Engineer: The target is elongation factor P from Microcystis aeruginosa: MISSNDFRSGTTIEIDGSVWRVVEFLHVKPGKGSAFVRTKLKNVQTGNVVERTFRAGETLPSATIEKRTMQHTYKEGDQFVFMDMETFEEATLTPVQMGDRAKYLKEGMEVNILFWNDQVLDIELPTSVILEITDTDPGVKGDTATGGTKPAIVETGAQVMVPLFISIGERIKVDTRDGSYLGRE

The starting nanobody, numbered sequentially along its chain, is: QVQLVESGGGLVQAGGSLRLSCAASRYTSDNYMGAWFRRAPGKEREFVAAILWSTGFTYYADSVKGRFTISRDHAKNTVSLQMNSLRPEDTAVYYCAIRTGRITRTLEKAFNYWGQGTRVTVSA

The two are predicted to dock like this:
């Protein structure tokens, strides 16, 4: 249980069988009338954002999130499979649950899977990942002086914009949040 | 109903190799995962290696990576562990384990069937 007086950004609450994250909140104490908390809530599974007002001090079920480190093992159809190497329990994530993060997921990669009531809620990748270049144009000779970029395909199939001097077979560090090139390994 | 029988244990000098084999009964077209665990004297059972039956994807404990190789044979219904570059600390009773069916997020046993174990002794 959590009080609306204790809301902060990132607080998770349970409403009608769903988990919601407090994105914004404003505690309002009008000159007349009861204090209230105006809140922006994001449904963690759908991404939908709504506004909702709570009485000051209103209590709500808090969502207890269990985080487990798991390893990506394989895909089964379009489902991404992960295994907890301590318990050997599996979790699967759909393409929708993975979103753009699927572009940076490789076999054997350790990730955090977030659970609520034994259901998969979300995934957290490491902030960066090392990926091998599988395809890119040869560099334009002499054009590396000013930071031009070219597209490259990495081992996961994703496109990453890289400096012109990068060659096939090189291993690069990629930001898993926005897909940016962070450097060579 | 499923019986697991390990073989291939024994005494070996450090630096040597052994191949363990585990035969499962014929009831198991639904095998999901095979694994090897070990228990050294005075220690808890620890994970060694696992293999997914259908895909062949493998997992290894850090202590054995690069030295041990797990494999399976669909026709013989067997799971094997090739152990190379053995060290005295690899001395243990090795247990074969099988999971039938997928493990869901619900709380169920990770492995349904266990063998009785085969002893491996690595002398200095």
């Amino acid at each position: 249980m959590i009080s609306s007086n204790d809301f902060r950004s990132g607080t998770t609450i349970e409403i009608d069988g769903s988990v919601w994250r407090v994105v914004e909140f404003l505690h309002v104490k009008p000159g007349k009338g009861s204090a209230f908390v105006r809140t922006k809530l994001k449904n963690v599974q759908t991404g939908n954002v709504v506004e909702r007002t709570f009485r000051a001090g209103e209590t709500l079920p808090s969502a207890t999130i269990e985080k487990r480190t798991m390893q990506h093992t394989y895909k089964e159809g379009d489902q991404f499979v992960f295994m907890d190497m301590e318990t050997f329990e599996e979790a699967t994530l759909t393409p929708v649950q993975m979103g753009d993060r699927a572009k940076y997921l490789k076999e054997g990669m350790e990730v955090n899977i977030l659970f609520w009531n034994d259901q998969v809620l979300d995934i957290e990748l490491p902030t960066s990942v090392i990926l091998e270049i599988t395809d890119t144009d040869p560099g334009v000779k002499g054009d590396t002086a000013t930071g031009g970029t070219k597209p490259a395909i990495v081992e996961t199939g994703a496109q990453v914009m890289v400096p012109l001097f990068i060659s096939i077979g090189e291993r690069i560090k990629v930001d898993t949040r926005d897909g940016s090139y962070l450097g060579r390994e | 109903q499923v019986q697991l029988v390990e073989s291939g244990g024994g005494l070996v000098q450090a630096g040597g190799s052994l191949r363990l084999s585990c035969a499962a009964s014929r009831y198991t077209s639904d095998n999901y995962m095979g694994a090897w665990f070990r228990r050294a004297p005075g220690k808890e059972r620890e994970f060694v290696a696992a293999i997914l039956w259908s895909t062949g994807f493998t997992y290894y404990a850090d202590s054995v990576k690069g030295r041990f190789t797990i494999s399976r044979d669909h026709a013989k219904n067997t799971v094997s562990l090739q152990m190379n570059s053995l060290r005295p600390e690899d001395t243990a009773v090795y247990y074969c384990a099988i999971r039938t069916g997928r493990i869901t997020r619900t709380l169920e046993k990770a492995f349904n069937y266990w063998g009785q174990g085969t002893r491996v002794t690595v002398s200095a």

Analyst: All structures and binding effects here are computed estimates that only experiments could confirm.

Engineer: What does R105Y, in the binder's CDR3, do?

Analyst: It ranks just as poorly as the start, which remains the current lead. The model cannot place the nanobody reliably with either the charged arginine or the aromatic tyrosine, so there are no dependable contacts to compare.

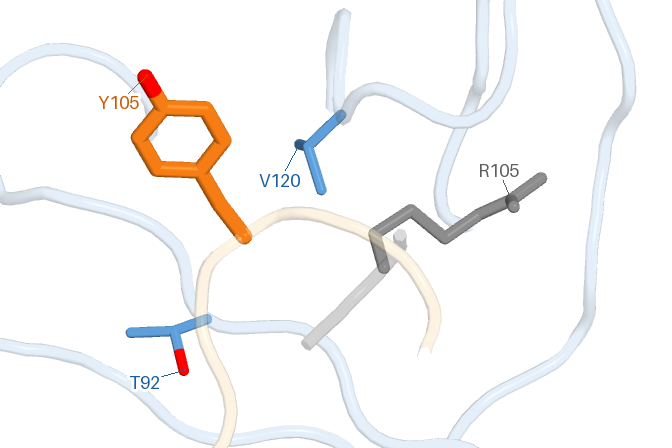
R105Y, with the old binder overlaid on the new pose: old side chain gray, new one orange, and target residues T92 and V120 blue. Here and below, any dashes link polar atoms that lie close in one sampled model; some don't hold up in repeat predictions, and the text doesn't count them.

Engineer: And L107S, in the same loop?

Analyst: The modelled interface improves, and this becomes the current lead. The nanobody now settles into a defined pose, although S107 makes no consistent contact with the target. Replacing a greasy leucine with a small polar serine may change how CDR3 sits, but direct contacts don't explain the gain.

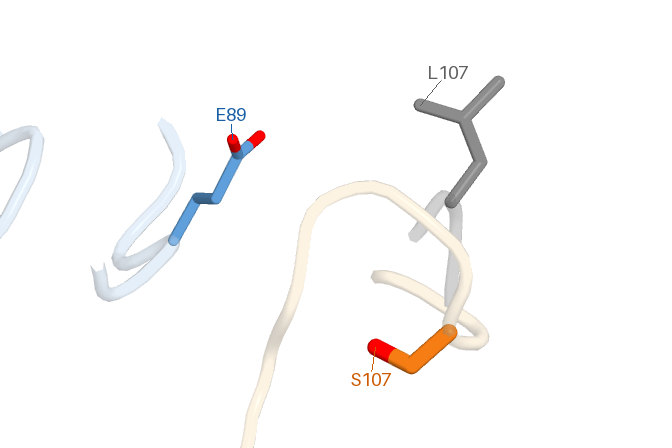
L107S, shown with target E89.

Engineer: With S107 in place, how does the neighboring T106S fare?

Analyst: It ranks worse. Neither side chain holds a contact with the target. Elsewhere, binder A110 gains packing on target F88, but binder Y32 loses packing on target E90, I103 loses its backbone hydrogen bond to that glutamate, and R105 leaves target F115. Threonine's extra methyl group may help shape the loop.

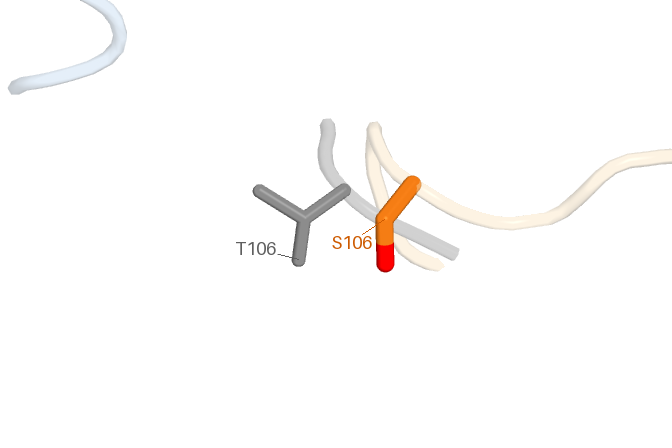
T106S, with no target residue near enough to draw.

Engineer: What about I103P, also in CDR3?

Analyst: That design is less likely to bind, by the model. I103 rests against target F88 and E89 and forms a backbone hydrogen bond with target E90. Proline lies against F88 and E90 but loses the bond, plausibly because its ring restricts the backbone and removes the amide hydrogen. New packing by binder Y59, R102 and A110 doesn't compensate.

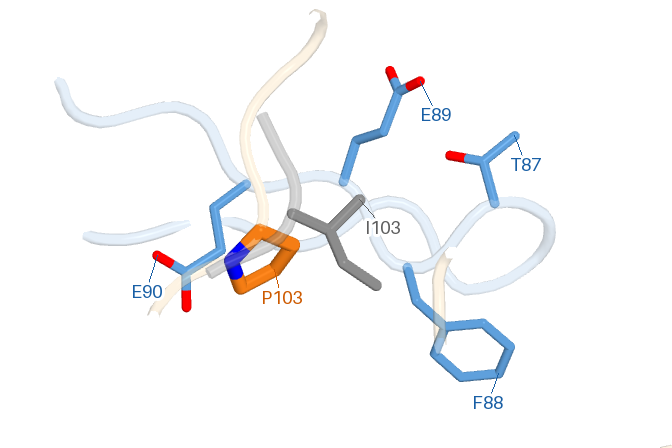
I103P among target T87, F88, E89 and E90.

Engineer: One position along, what does T104L give?

Analyst: The modelled interface deteriorates sharply. T104 only grazes target E89, yet with leucine the binder has no reliable placement. So faint a contact doesn't explain the drop; perhaps the small, beta-branched threonine supports the conformation of CDR3.

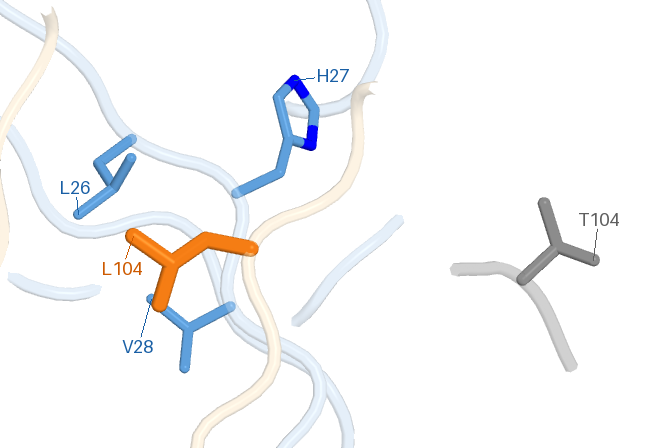
T104L with target L26, H27 and V28, the old binder overlaid on the new pose.

Engineer: How about A50E/T55M, in CDR2?

Analyst: It ranks far worse. A50 lightly brushes target F88, as T55 does target Y74, and after the mutations the pose is uncertain. A charged glutamate may be unwelcome beside a hydrophobic ring, or methionine may be too long, but this trial can't separate the two.

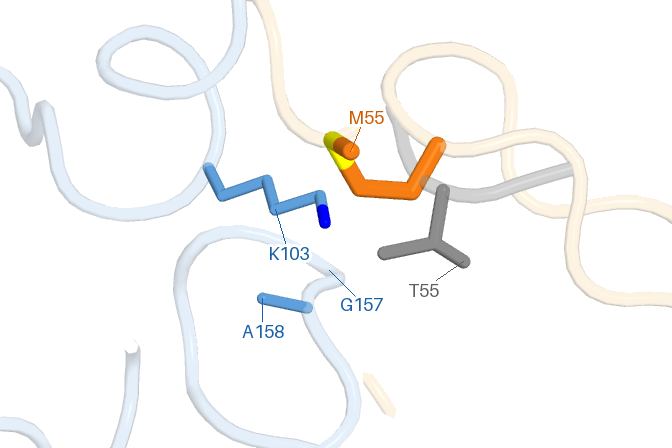
T55M with target K103, G157 and A158, the old binder superimposed on the new pose.

Engineer: Back in CDR3, what happens with G101R?

Analyst: Binding becomes less likely, by the model. G101 has no lasting target contact, and arginine leaves the binder without a settled pose. Glycine may supply a backbone shape or a tight fit that arginine cannot match.

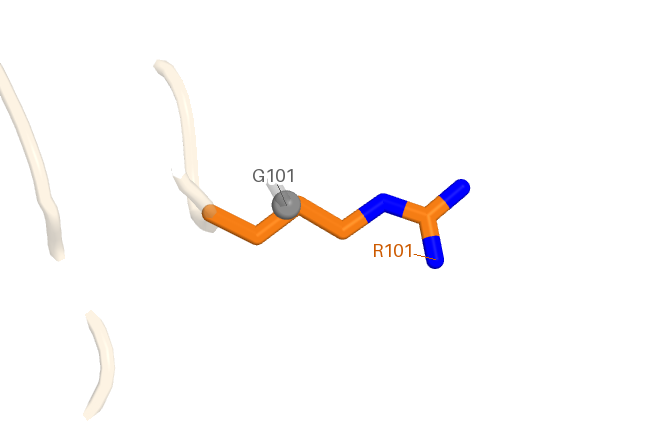
G101R, with no target residue within drawing distance.

Engineer: And Y32N/R105K, spanning CDR1 and CDR3?

Analyst: The pair ranks worse. In the current lead, Y32 packs against target E90 and hydrogen-bonds to it. R105 forms salt bridges with target E66, E89 and D118 and lies against target F115, though close to the target's positive R68. The mutant has no dependable pose. Lysine keeps the charge but lacks arginine's broad bonding group, and asparagine lacks tyrosine's reach; either could matter.

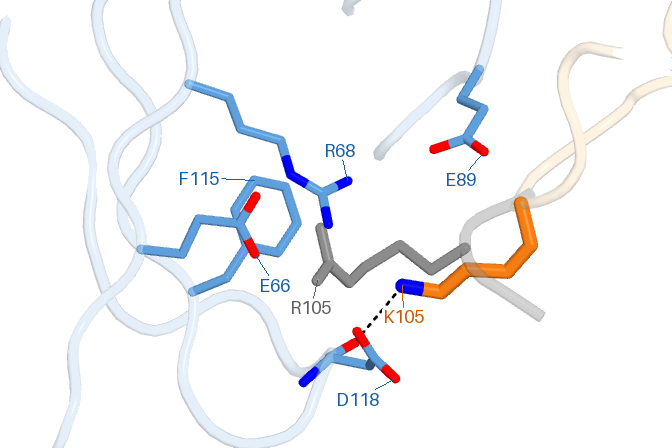
R105K with target E66, R68, E89, F115 and D118.

Engineer: What does T55G/T104L do?

Analyst: The modelled interface deteriorates badly. The threonines' light touches on target Y74 and E89 give way to an unresolved pose. T104L has a similar effect alone, so this says little about glycine at binder position 55.

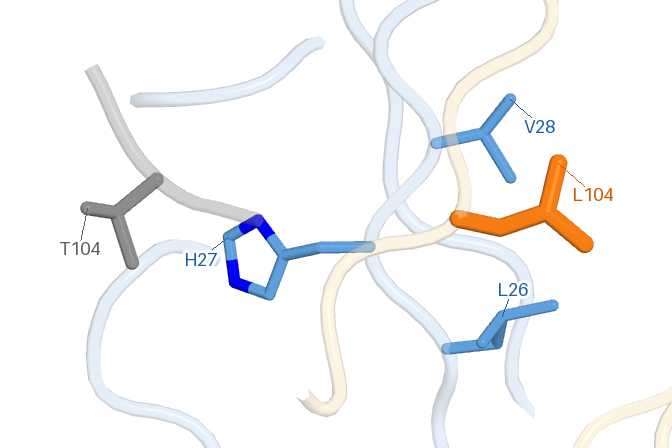
T104L beside target L26, H27 and V28, with the old binder laid over the new pose.

Engineer: What about Y32N/T104N?

Analyst: That ranks far worse. No trustworthy pose remains to show anything replacing Y32's bond to target E90 or T104's brush with target E89. Designs with either a polar or a hydrophobic replacement for T104 fare poorly, which fits a structural role for threonine, though Y32N clouds the inference here.

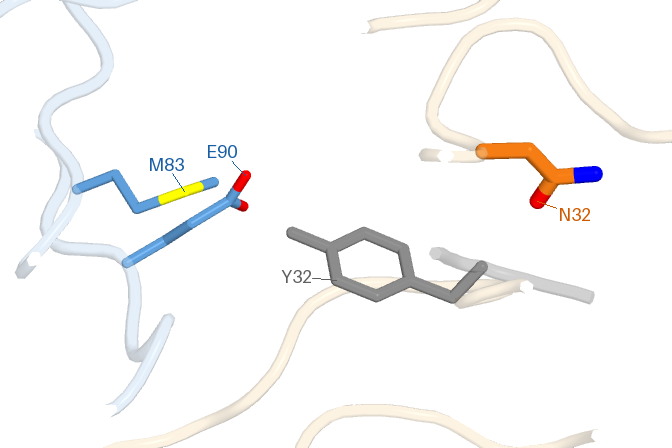
Y32N with target M83 and E90.

Engineer: How does F57N, in CDR2, turn out?

Analyst: It is more likely to bind, by the model, and joins L107S in the current lead. Phenylalanine lies against target T73 and E107, whereas asparagine hydrogen-bonds to the backbone of T73, in a target strand. Binder L52 also gains packing on target M83. The new bond and packing may together outweigh the lost ring contacts.

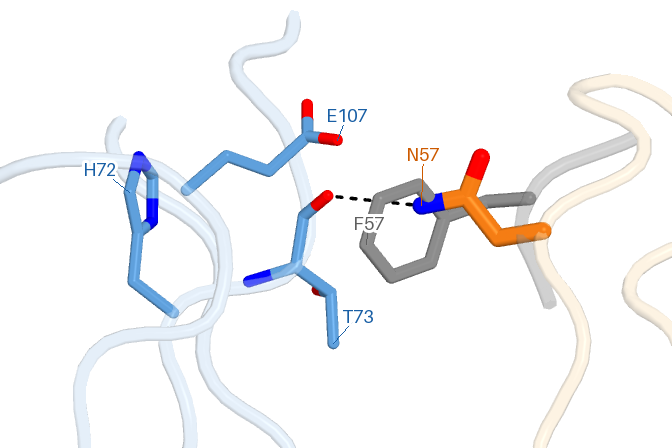
F57N with target H72, T73 and E107.

Engineer: What comes of R102F/R105N in CDR3?

Analyst: The design ranks far worse. R102 makes salt bridges with target E76 and E90, and R105 with target E66, E89 and D118. With both arginines neutralized, the model finds no convincing placement. Positive charge probably suits this acidic surface, although neither arginine's share is isolated.

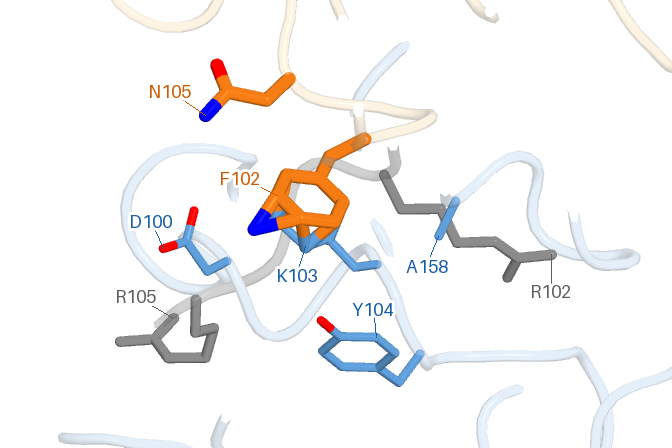
R102F/R105N with target D100, K103, Y104 and A158, the old binder overlaid on the new pose.

Engineer: And G56S/N57F, which puts phenylalanine back in CDR2?

Analyst: The modelled interface improves, making this the current lead. G56 has no regular partner, while serine hydrogen-bonds to target E107. F57 gives up asparagine's backbone bond but spreads across target Q71, T73, M85 and E107. Binder Y32 gains a hydrogen bond to target Y74, framework F37 meets target F88, and binder L52 shifts from target M83 to T73. Binder Y59 loses packing on target T73, and I103 its backbone bond to target E90, so that bond seems dispensable here. Only G56S separates this design from the lower-ranked one carrying L107S alone, so serine appears to help alongside F57.

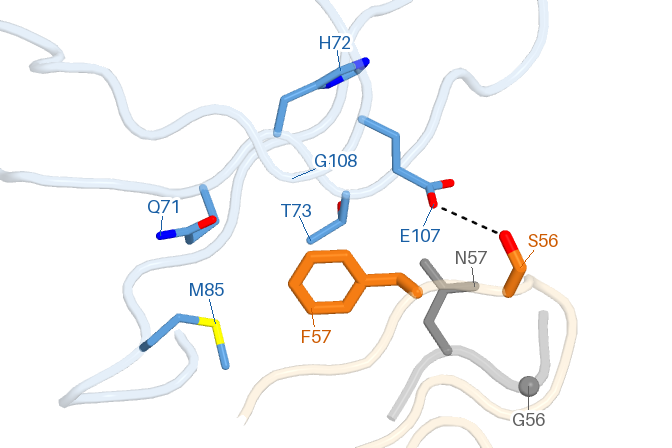
G56S/N57F with target Q71, H72, T73, M85, E107 and G108.

Engineer: From there, what does Y32N/R105D do?

Analyst: By the model, it is much less likely to bind. Y32 now hydrogen-bonds to target Y74 and E90, while R105 only skims target E89; the mutant cannot be placed with confidence. Losing tyrosine's bonds could be responsible, as could bringing a negative aspartate near an acidic patch.

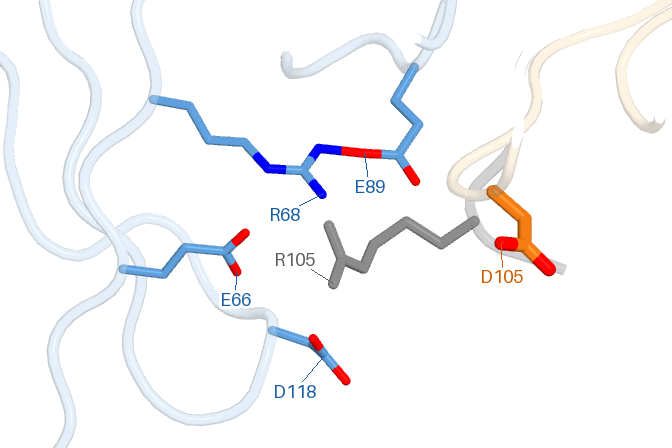
R105D with target E66, R68, E89 and D118.

Engineer: How about Y59H, in CDR2?

Analyst: It ranks about the same, so the current lead keeps tyrosine. Y59 rests on target Q71 and M85; histidine retains the M85 packing and hydrogen-bonds to Q71. Binder I103 regains its backbone bond to target E90, and R105 packs against target D118, without a clear net benefit. Either ring seems to serve.

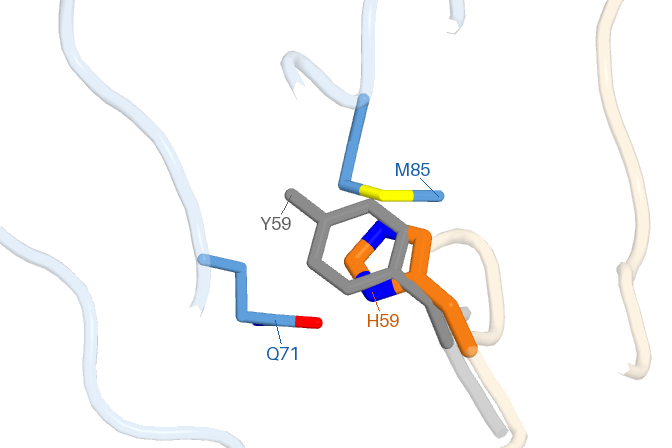
Y59H with target Q71 and M85.

Engineer: And L52Y, in the same loop?

Analyst: The modelled interface deteriorates markedly. L52 sits against target T73 and Y74. Tyrosine keeps that packing, reaches target M83 and hydrogen-bonds to target T73 and E90, while binder F47 and Y59 also gain contacts. However, binder M33 and A110 lose target F88, and F57 loses target M85. The larger ring may displace hydrophobic packing that matters more than the added bonds.

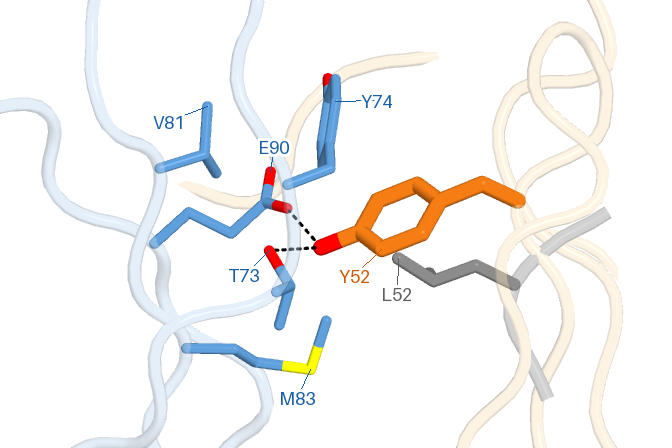
L52Y with target T73, Y74, V81, M83 and E90.

Engineer: Which design ranks best overall?

Analyst: The one carrying G56S/L107S, with its original F57 restored. It ranks far better than the start, and its predicted interface is moderately confident. Its sequence is: QVQLVESGGGLVQAGGSLRLSCAASRYTSDNYMGAWFRRAPGKEREFVAAILWSTSFTYYADSVKGRFTISRDHAKNTVSLQMNSLRPEDTAVYYCAIRTGRITRTSEKAFNYWGQGTRVTVSA

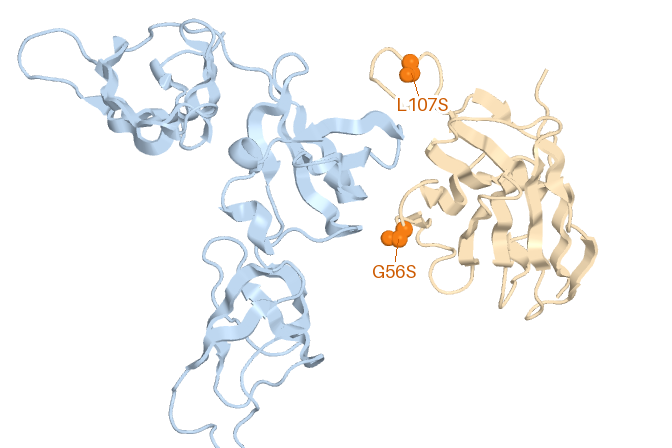
The whole final complex, with the target pale blue, the binder pale orange and side chains that differ from the start as orange spheres.

Engineer: What does this target want from a binder?

Analyst: The predictions favor hydrophobic side chains around target F88, supplied by binder M33, F37, F47, I103, A110 and F111. In CDR2, they favor leucine at 52 against target T73 and Y74, and a small hydrogen-bonding serine at 56 for target E107. Rings at binder positions 57 and 59 cover target Q71 and M85, though asparagine can serve at 57 beside G56. Binder Y32 bonds to target Y74 and E90, and positive R102 engages target Y74 and E76.

In CDR3, the predictions also prefer serine over leucine at 107, and keeping G101, T104 and T106, despite little direct contact. They disfavor proline at 103, tyrosine at 52, A50E/T55M, neutralizing R102 and R105 together, and every tested pair containing Y32N.